Sequence variants of a minibinder against chorismate mutase

Target, chorismate mutase from Hyphomicrobiales: MVEPVAPDTLPALRREIDAVDAGLIDLLSKRFDIVQRVIVVKQRDGLPANIPERVEDVVRAARALAGEAGLPQDLVETLWRSMISWTIDYEDSHLARSS

Starting minibinder: SAAADNRAFILALLAINHLKAVEEGDTSPELREYLRSLKPHVERGLERAERRLAAGRDSPSDRRWRERRIREYRQALRLYEDYEAAQ

Predicted complex (target, then binder):
């Protein structure tokens, strides 16, 4: 069995962080594509962009995943609330424009 | 699984960044061994992505997303070819 051996130099670690960041952007692009589909559904069904109970459910789920992964839960909550807030504003502008 | 696909994709991005650094002269025996260990994961990642694309079950946006990943996998393997030819 072969296990990848991570280099222990600052340039190598920076290359690893950069690759992980690119992977995070790739997954965020997938999430953003889903947001586009959500807007279509919300417009069809007359739903608002901001559904506070769902926001709290999403944050709760993200905190639980963070705990399982060994990430600080408050960090993940901060990141998710910021992202959700931006997404709600984005949805709002597109739902208003289309009505 | 989705976790395995995401891991393989990140390993491909790691390989790209390190292979470019090697082209610029930033290399070591440790880095060469690391790159050797990554290549099978990149190869399997591409194979799985190609299989999923060929299955034809992706939505249009998922298809574009998967095609972007496949381009990165292929870039990694092209860089490996250049690297291995230079050895």
């Amino acid at each position: 069995m072969v296990e990848p051996v991570a280099p222990d130099t600052l340039p190598a670690l920076r290359r690893e962080i950069d690759a992980v960041d690119a992977g995070l952007i790739d997954l965020l692009s997938k999430r953003f594509d889903i947001v586009q589909r959500v807007i279509v559904v919300k417009q069809r069904d007359g739903l608002p962009a901001n559904i506070p109970e769902r926001v709290e459910d999403v944050v709760r789920a993200a905190r639980a995943l963070a705990g399982e992964a060994g990430l600080p839960q408050d960090l993940v909550e901060t990141l998710w609330r910021s992202m959700i807030s931006w997404t709600i504003d984005y949805e709002d502008s597109h739902l208003a424009r289309s009505s | 699984s989705a976790a395995a696909d995401n891991r393989a994709f990140i390993l491909a991005l790691l390989a790209i960044n390190h292979l470019k650094a090697v082209e610029e002269g930033d290399t070591s025996p440790e880095l060469r061994e690391y790159l050797r260990s990554l290549k099978p994961h990149v190869e399997r990642g591409l194979e799985r992505a190609e299989r999923r694309l060929a299955a034809g079950r992706d939505s249009p946006s998922d298809r574009r997303w998967r095609e972007r990943r496949i381009r990165e996998y292929r870039q990694a393997l092209r860089l490996y070819e250049d690297y291995e030819a230079a050895q």

All structures are computed, and the effect of each mutation is inferred from the predicted interface rather than measured.

(1) With R69K in place, the binder is predicted to fall far short of the current lead, which at this point is the starting design. Binder R69, on helix 3, forms a salt bridge with target D26, whereas the lysine candidate cannot be reliably placed on the target. Lysine keeps the positive charge, so the reach and broad hydrogen-bonding surface of arginine's guanidinium group probably matter too.

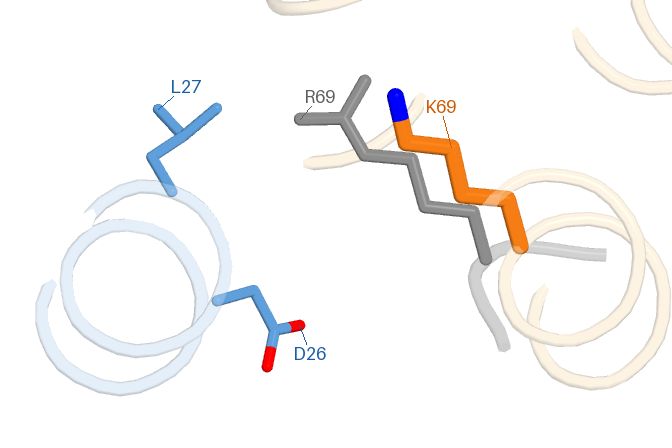
R69K near target D26 and L27, with the old side chain in gray, the new one in orange and target residues in blue. Only one of the repeated predictions is pictured each time, with dashes for its possible hydrogen bonds; the text counts only contacts that most of the models share.

(2) Carrying R69H, the binder forms a weaker predicted interaction with the target than the current lead does. Its binding position also becomes uncertain. Histidine is shorter than arginine and mostly uncharged at neutral pH, which likely makes it a poor partner for target D26.

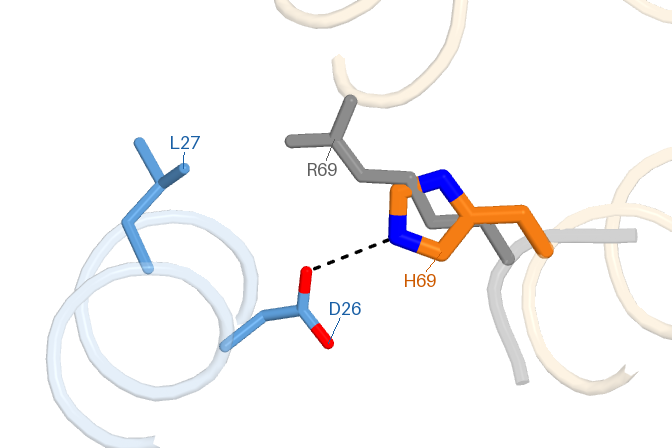
R69H near target D26 and L27.

(3) The likely effect of N17Q is that binding gets weaker. Binder N17, on helix 1, lies against target R15 and hydrogen-bonds to its backbone, while the glutamine candidate has no dependable binding arrangement. The amide is retained, but an extra methylene may carry it past a backbone partner that has little freedom to move.

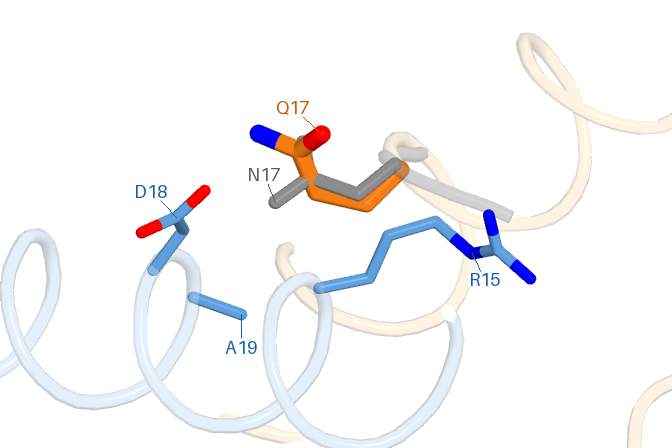
N17Q near target R15, D18 and A19.

(4) R69M is likely a large setback. Methionine offers a long, flexible side chain but no charge to pair with target D26, and the modelled complex becomes poorly defined. Length alone does not appear to replace the arginine salt bridge.

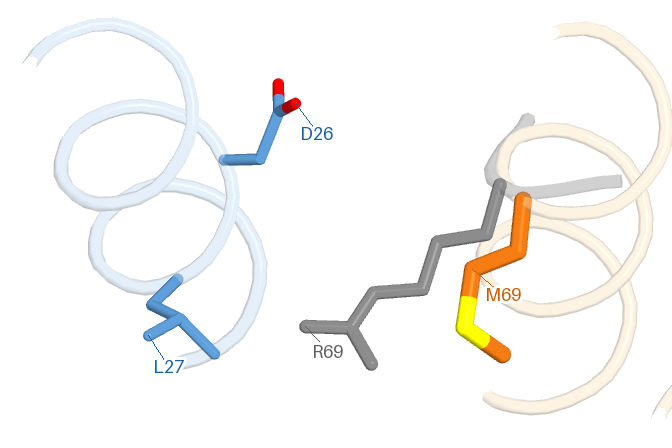
R69M near target D26 and L27.

(5) The predicted effect of N6T and R7F together is sharply reduced target engagement. In the current lead, these helix 1 residues only graze the target, N6 at L27 and R7 at P4. The candidate swaps in a β-branched side chain and an aromatic ring, and its placement is unresolved. Such light contacts do not explain the loss, and neither mutation can be singled out.

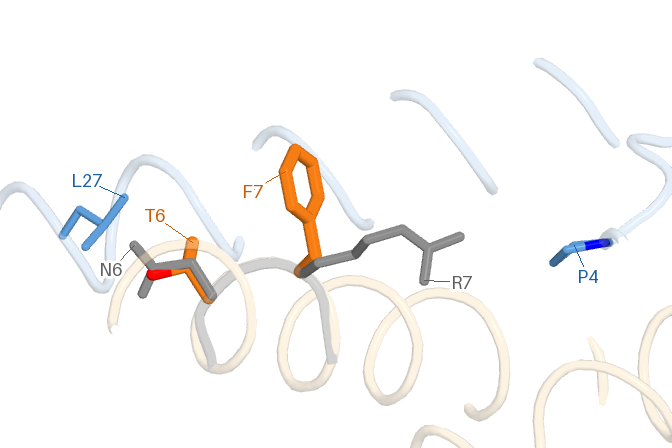
N6T and R7F, overlaid on the earlier design's pose, near target L27 and P4.

(6) Adding E30W to the binder should make binding much weaker. Binder E30, on helix 2, just brushes target P7, and the tryptophan candidate yields no trustworthy pose. A bulky indole may crowd the target's N-terminal loop, although the slight original contact leaves the cause open.

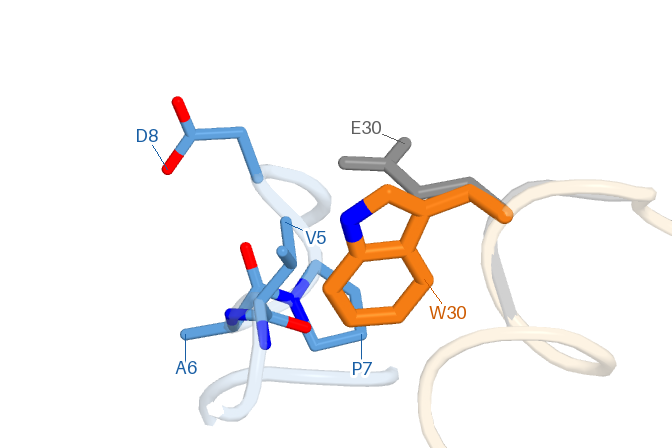
E30W, overlaid on the earlier design's pose, near target V5, A6, P7 and D8.

(7) With L14Q and E33R in place, the binder is predicted to outbind the current lead by a wide margin. Binder L14, on helix 1, rests against target E16 and A19. Glutamine keeps these contacts and adds a hydrogen bond to the E16 backbone, suggesting that an amide suits this partly polar patch. Position 33, on helix 2, has no lasting target contact before or after. Elsewhere, binder I10 gains contact with target V20, and binder W65 loses its bond to the target D26 backbone. This candidate cannot apportion the credit, and both mutations pass into the new lead.

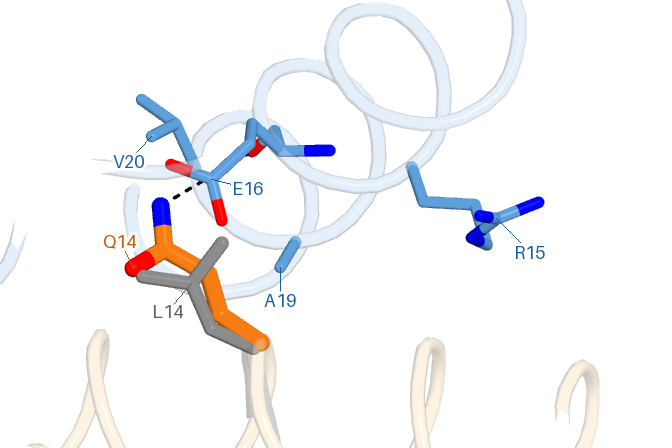
L14Q near target R15, E16, A19 and V20.

(8) Carrying L13F and Q14N, the binder forms a far weaker predicted interaction than the current lead. Binder L13 normally covers target A19 and A22 beside the Q14 hydrogen bond, but this candidate has no well-defined position on the target. Phenylalanine may be too bulky over the alanines, or asparagine too short to reach target E16. The two effects cannot be separated.

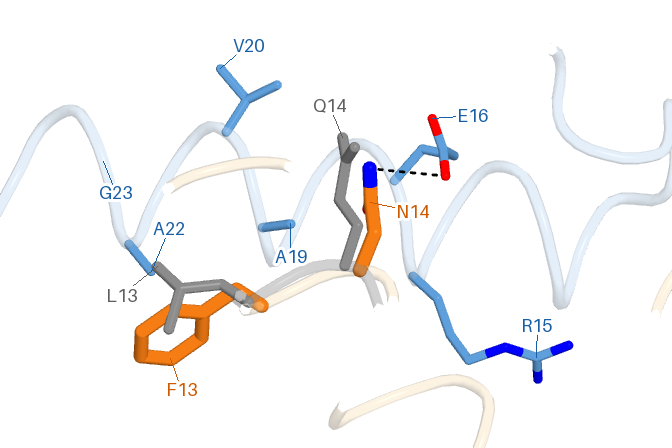
L13F and Q14N near target R15, E16, A19, V20, A22 and G23.

(9) The likely effect of R44W is that binding gets stronger. Neither arginine nor tryptophan at this helix 2 position touches the target consistently. However, binder H41, about one turn away, gains contact with target P4. The benefit may therefore be indirect, perhaps through the way helix 2 meets the target's N-terminal loop. R44W joins the current lead.

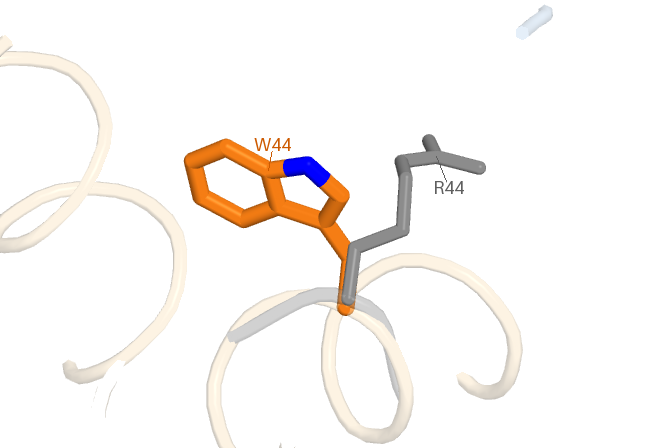
R44W, with no target residue close enough to be drawn.

(10) The combination of D26A and P40M is likely a major setback. The binder's own D26, in a loop, forms a salt bridge with target R15, and binder P40, on helix 2, contacts target M1. With both replaced, the complex cannot be modelled with confidence. Removing the carboxylate is a plausible cause, but replacing proline could also reshape helix 2.

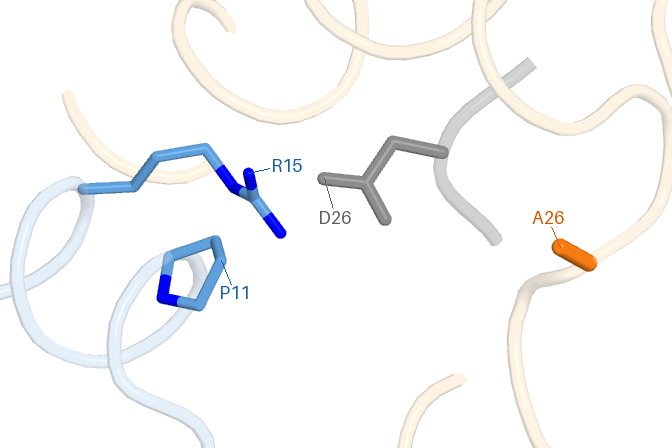
Binder D26A, overlaid on the earlier design's pose, near target P11 and R15.

(11) The predicted effect of L11R on target engagement is an improvement over the current lead. Binder L11, on helix 1, scarcely reaches target P4. Arginine lies against that proline and forms a salt bridge with target E3, so its aliphatic stem and charged tip both seem to suit this loop. Binder R7 gives up its own bridge to E3, and Q14 loses its bond to the target E16 backbone, while R69 adds close contact with target D26. L11R is carried forward.

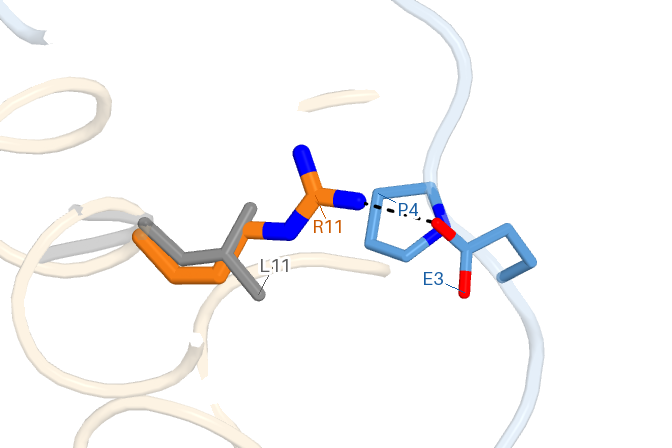
L11R near target E3 and P4.

(12) Adding Q14L to the binder, which restores the original leucine, should make binding weaker. In the current lead, Q14 hydrogen-bonds to target E16, though no longer through the backbone. Leucine still touches E16 and A19 but cannot make that bond. Contacts also lapse between binder I10 and target V20, binder R11 and target P4, and binder Y34 and target P7. This reversion supports a contribution from Q14 itself, and the glutamine stays.

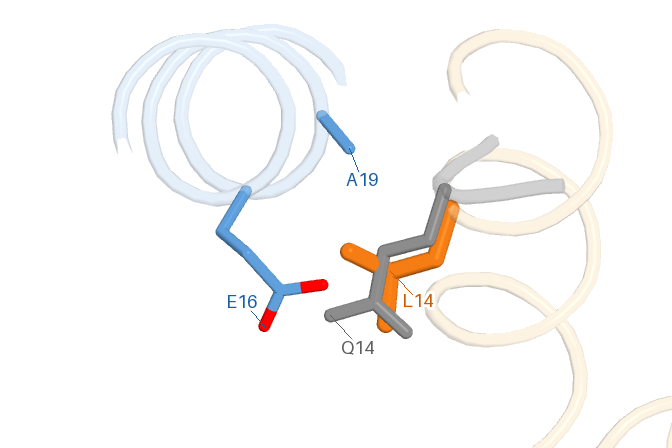
Q14L near target E16 and A19.

(13) With F9H in place, the binder appears in the model to underperform the current lead. Both rings sit against target D26 from helix 1. With histidine, however, binder R68 loses its hydrogen bond to target S29, and binder R69 no longer lies closely against target D26. The larger, less polar phenyl ring may help seat these helix 3 residues.

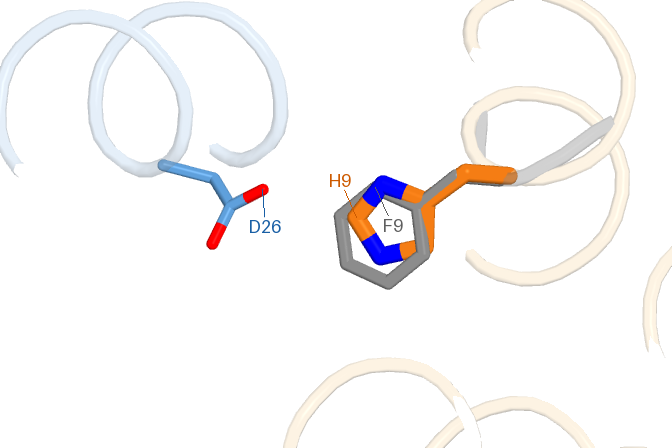
F9H near target D26.

(14) Carrying N6L, the binder forms a much weaker predicted interaction than the current lead. Binder N6 now rests against target L27, so leucine might seem a natural partner, yet the candidate has no reliable pose. The contacts do not account for this result. Together with candidate 5, it hints that the small polar asparagine is hard to replace.

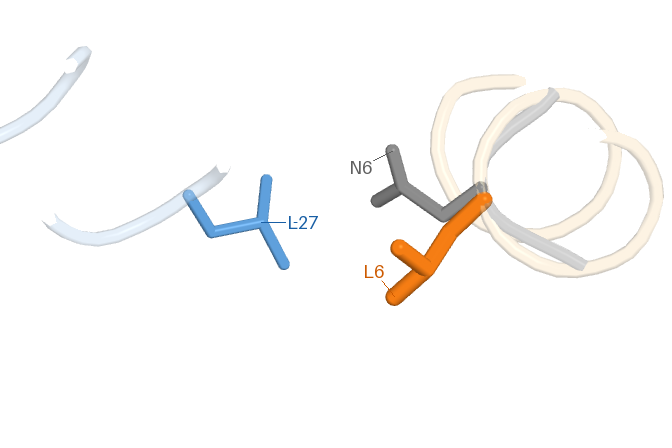
N6L, overlaid on the earlier design's pose, near target L27.

(15) The likely effect of L13M and R52E together is that binding gets neither stronger nor weaker. Methionine covers target A19 and A22 as leucine does, and binder F9 picks up contact with target G23. Position 52, on helix 2, makes no sustained target contact with either charge. A flexible hydrophobic side chain seems acceptable at position 13, though offsetting effects are possible. The current lead is unchanged.

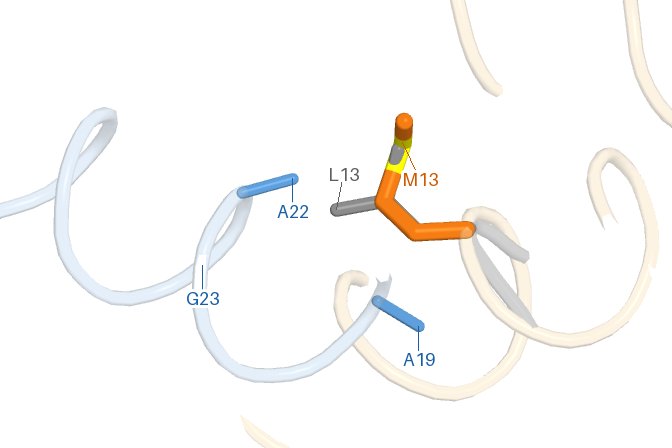
L13M near target A19, A22 and G23.

(16) R69I is likely a severe setback. The short, nonpolar isoleucine loses both the salt bridge and the close contact with target D26. Binder R68 forms a bridge to that aspartate instead but abandons target S29, and binder S61 comes away from target D33. The neighboring arginine apparently cannot compensate, as helix 3 loses part of its hold on the target.

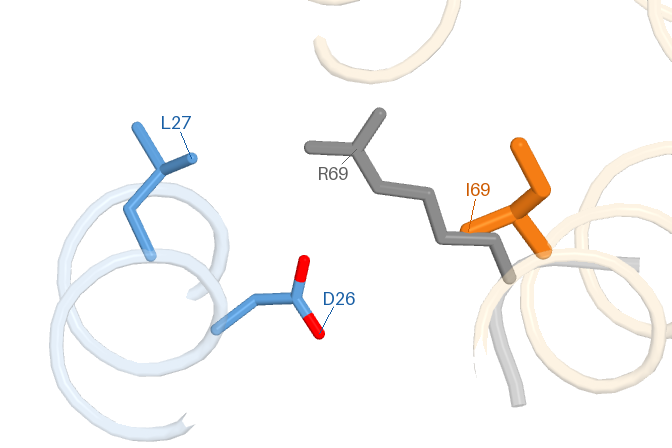
R69I near target D26 and L27.

(17) The predicted effect of L13N and R69L together is greatly reduced target engagement. Binder N13 keeps contact with target A19 but not A22, while binder F9 gains target A22 and G23. Leucine at position 69 makes no persistent target contact, and binder S61 and R68 again lose target D33 and S29. The resemblance to R69I suggests that losing the arginine could be sufficient, leaving the cost of L13N unknown.

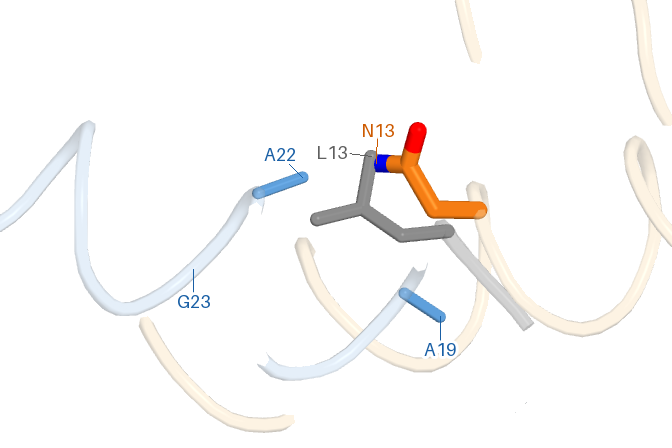
L13N near target A19, A22 and G23.

(18) Adding I10F to the binder should make binding weaker. Binder I10, on helix 1, fits against target V20 and G23. Phenylalanine keeps these contacts and also reaches target L27, but binder W65 loses its close contact with target D26. The larger ring may shift the neighboring helix 3 enough to outweigh the added hydrophobic contact.

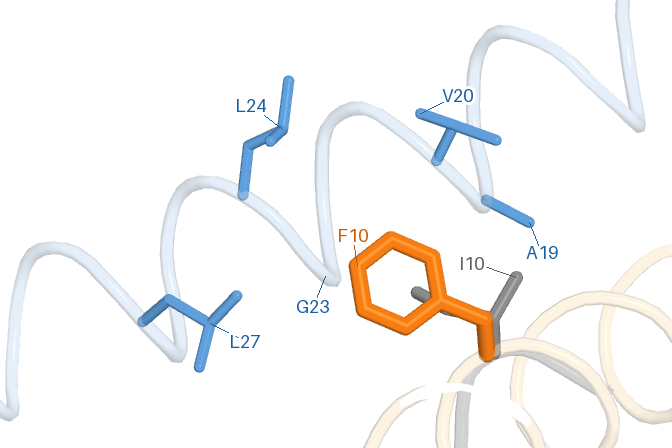
I10F near target A19, V20, G23, L24 and L27.

The best design overall is candidate 11, which carries L11R, L14Q, E33R and R44W. It has a confidently modelled interface and is predicted to bind far better than the starting design.

Final minibinder: SAAADNRAFIRALQAINHLKAVEEGDTSPELRRYLRSLKPHVEWGLERAERRLAAGRDSPSDRRWRERRIREYRQALRLYEDYEAAQ

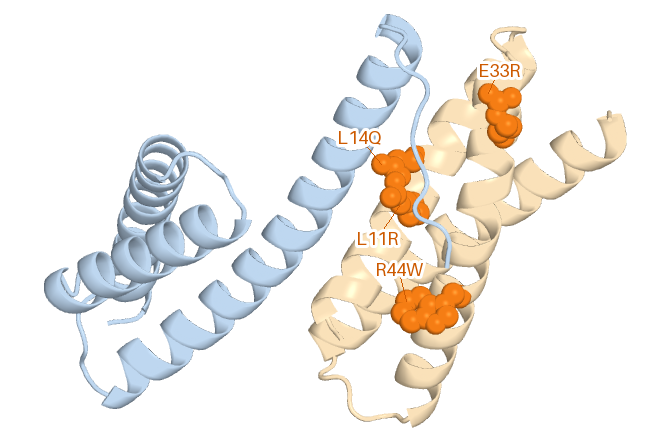
The final complex, with the target in pale blue, the binder in pale orange and side chains that differ from the starting design as orange spheres.

Against this target, the predictions favor a binder that follows the helix from A12 to D33 and also holds the N-terminal loop. The clearest preference is for binder R69 opposite target D26, where lysine, histidine and nonpolar replacements all fare worse. Binder F9 and W65 also meet that aspartate, and R68 bonds to target S29. Around target R15, the models retain the short amide of binder N17, together with H18 and the acidic binder D26, although neither of those two is tested alone.

Along the middle of the target helix, the predictions favor moderately sized hydrophobic side chains: isoleucine at binder position 10 against target V20 and G23, and leucine or methionine at position 13 against target A19 and A22. Binder position 14 does best with glutamine, which can hydrogen-bond to target E16. At the target's N-terminal loop, binder R11 pairs with E3, while binder Y34, L38 and H41 gather around P4. Binder W44 appears to help indirectly, and the contribution of R33 remains unresolved.

The predictions argue against removing the arginine at binder position 69, lengthening N17, or replacing F9 with histidine. They also disfavor larger hydrophobic side chains at binder positions 6, 10 and 30, even where a nonpolar target residue lies within reach.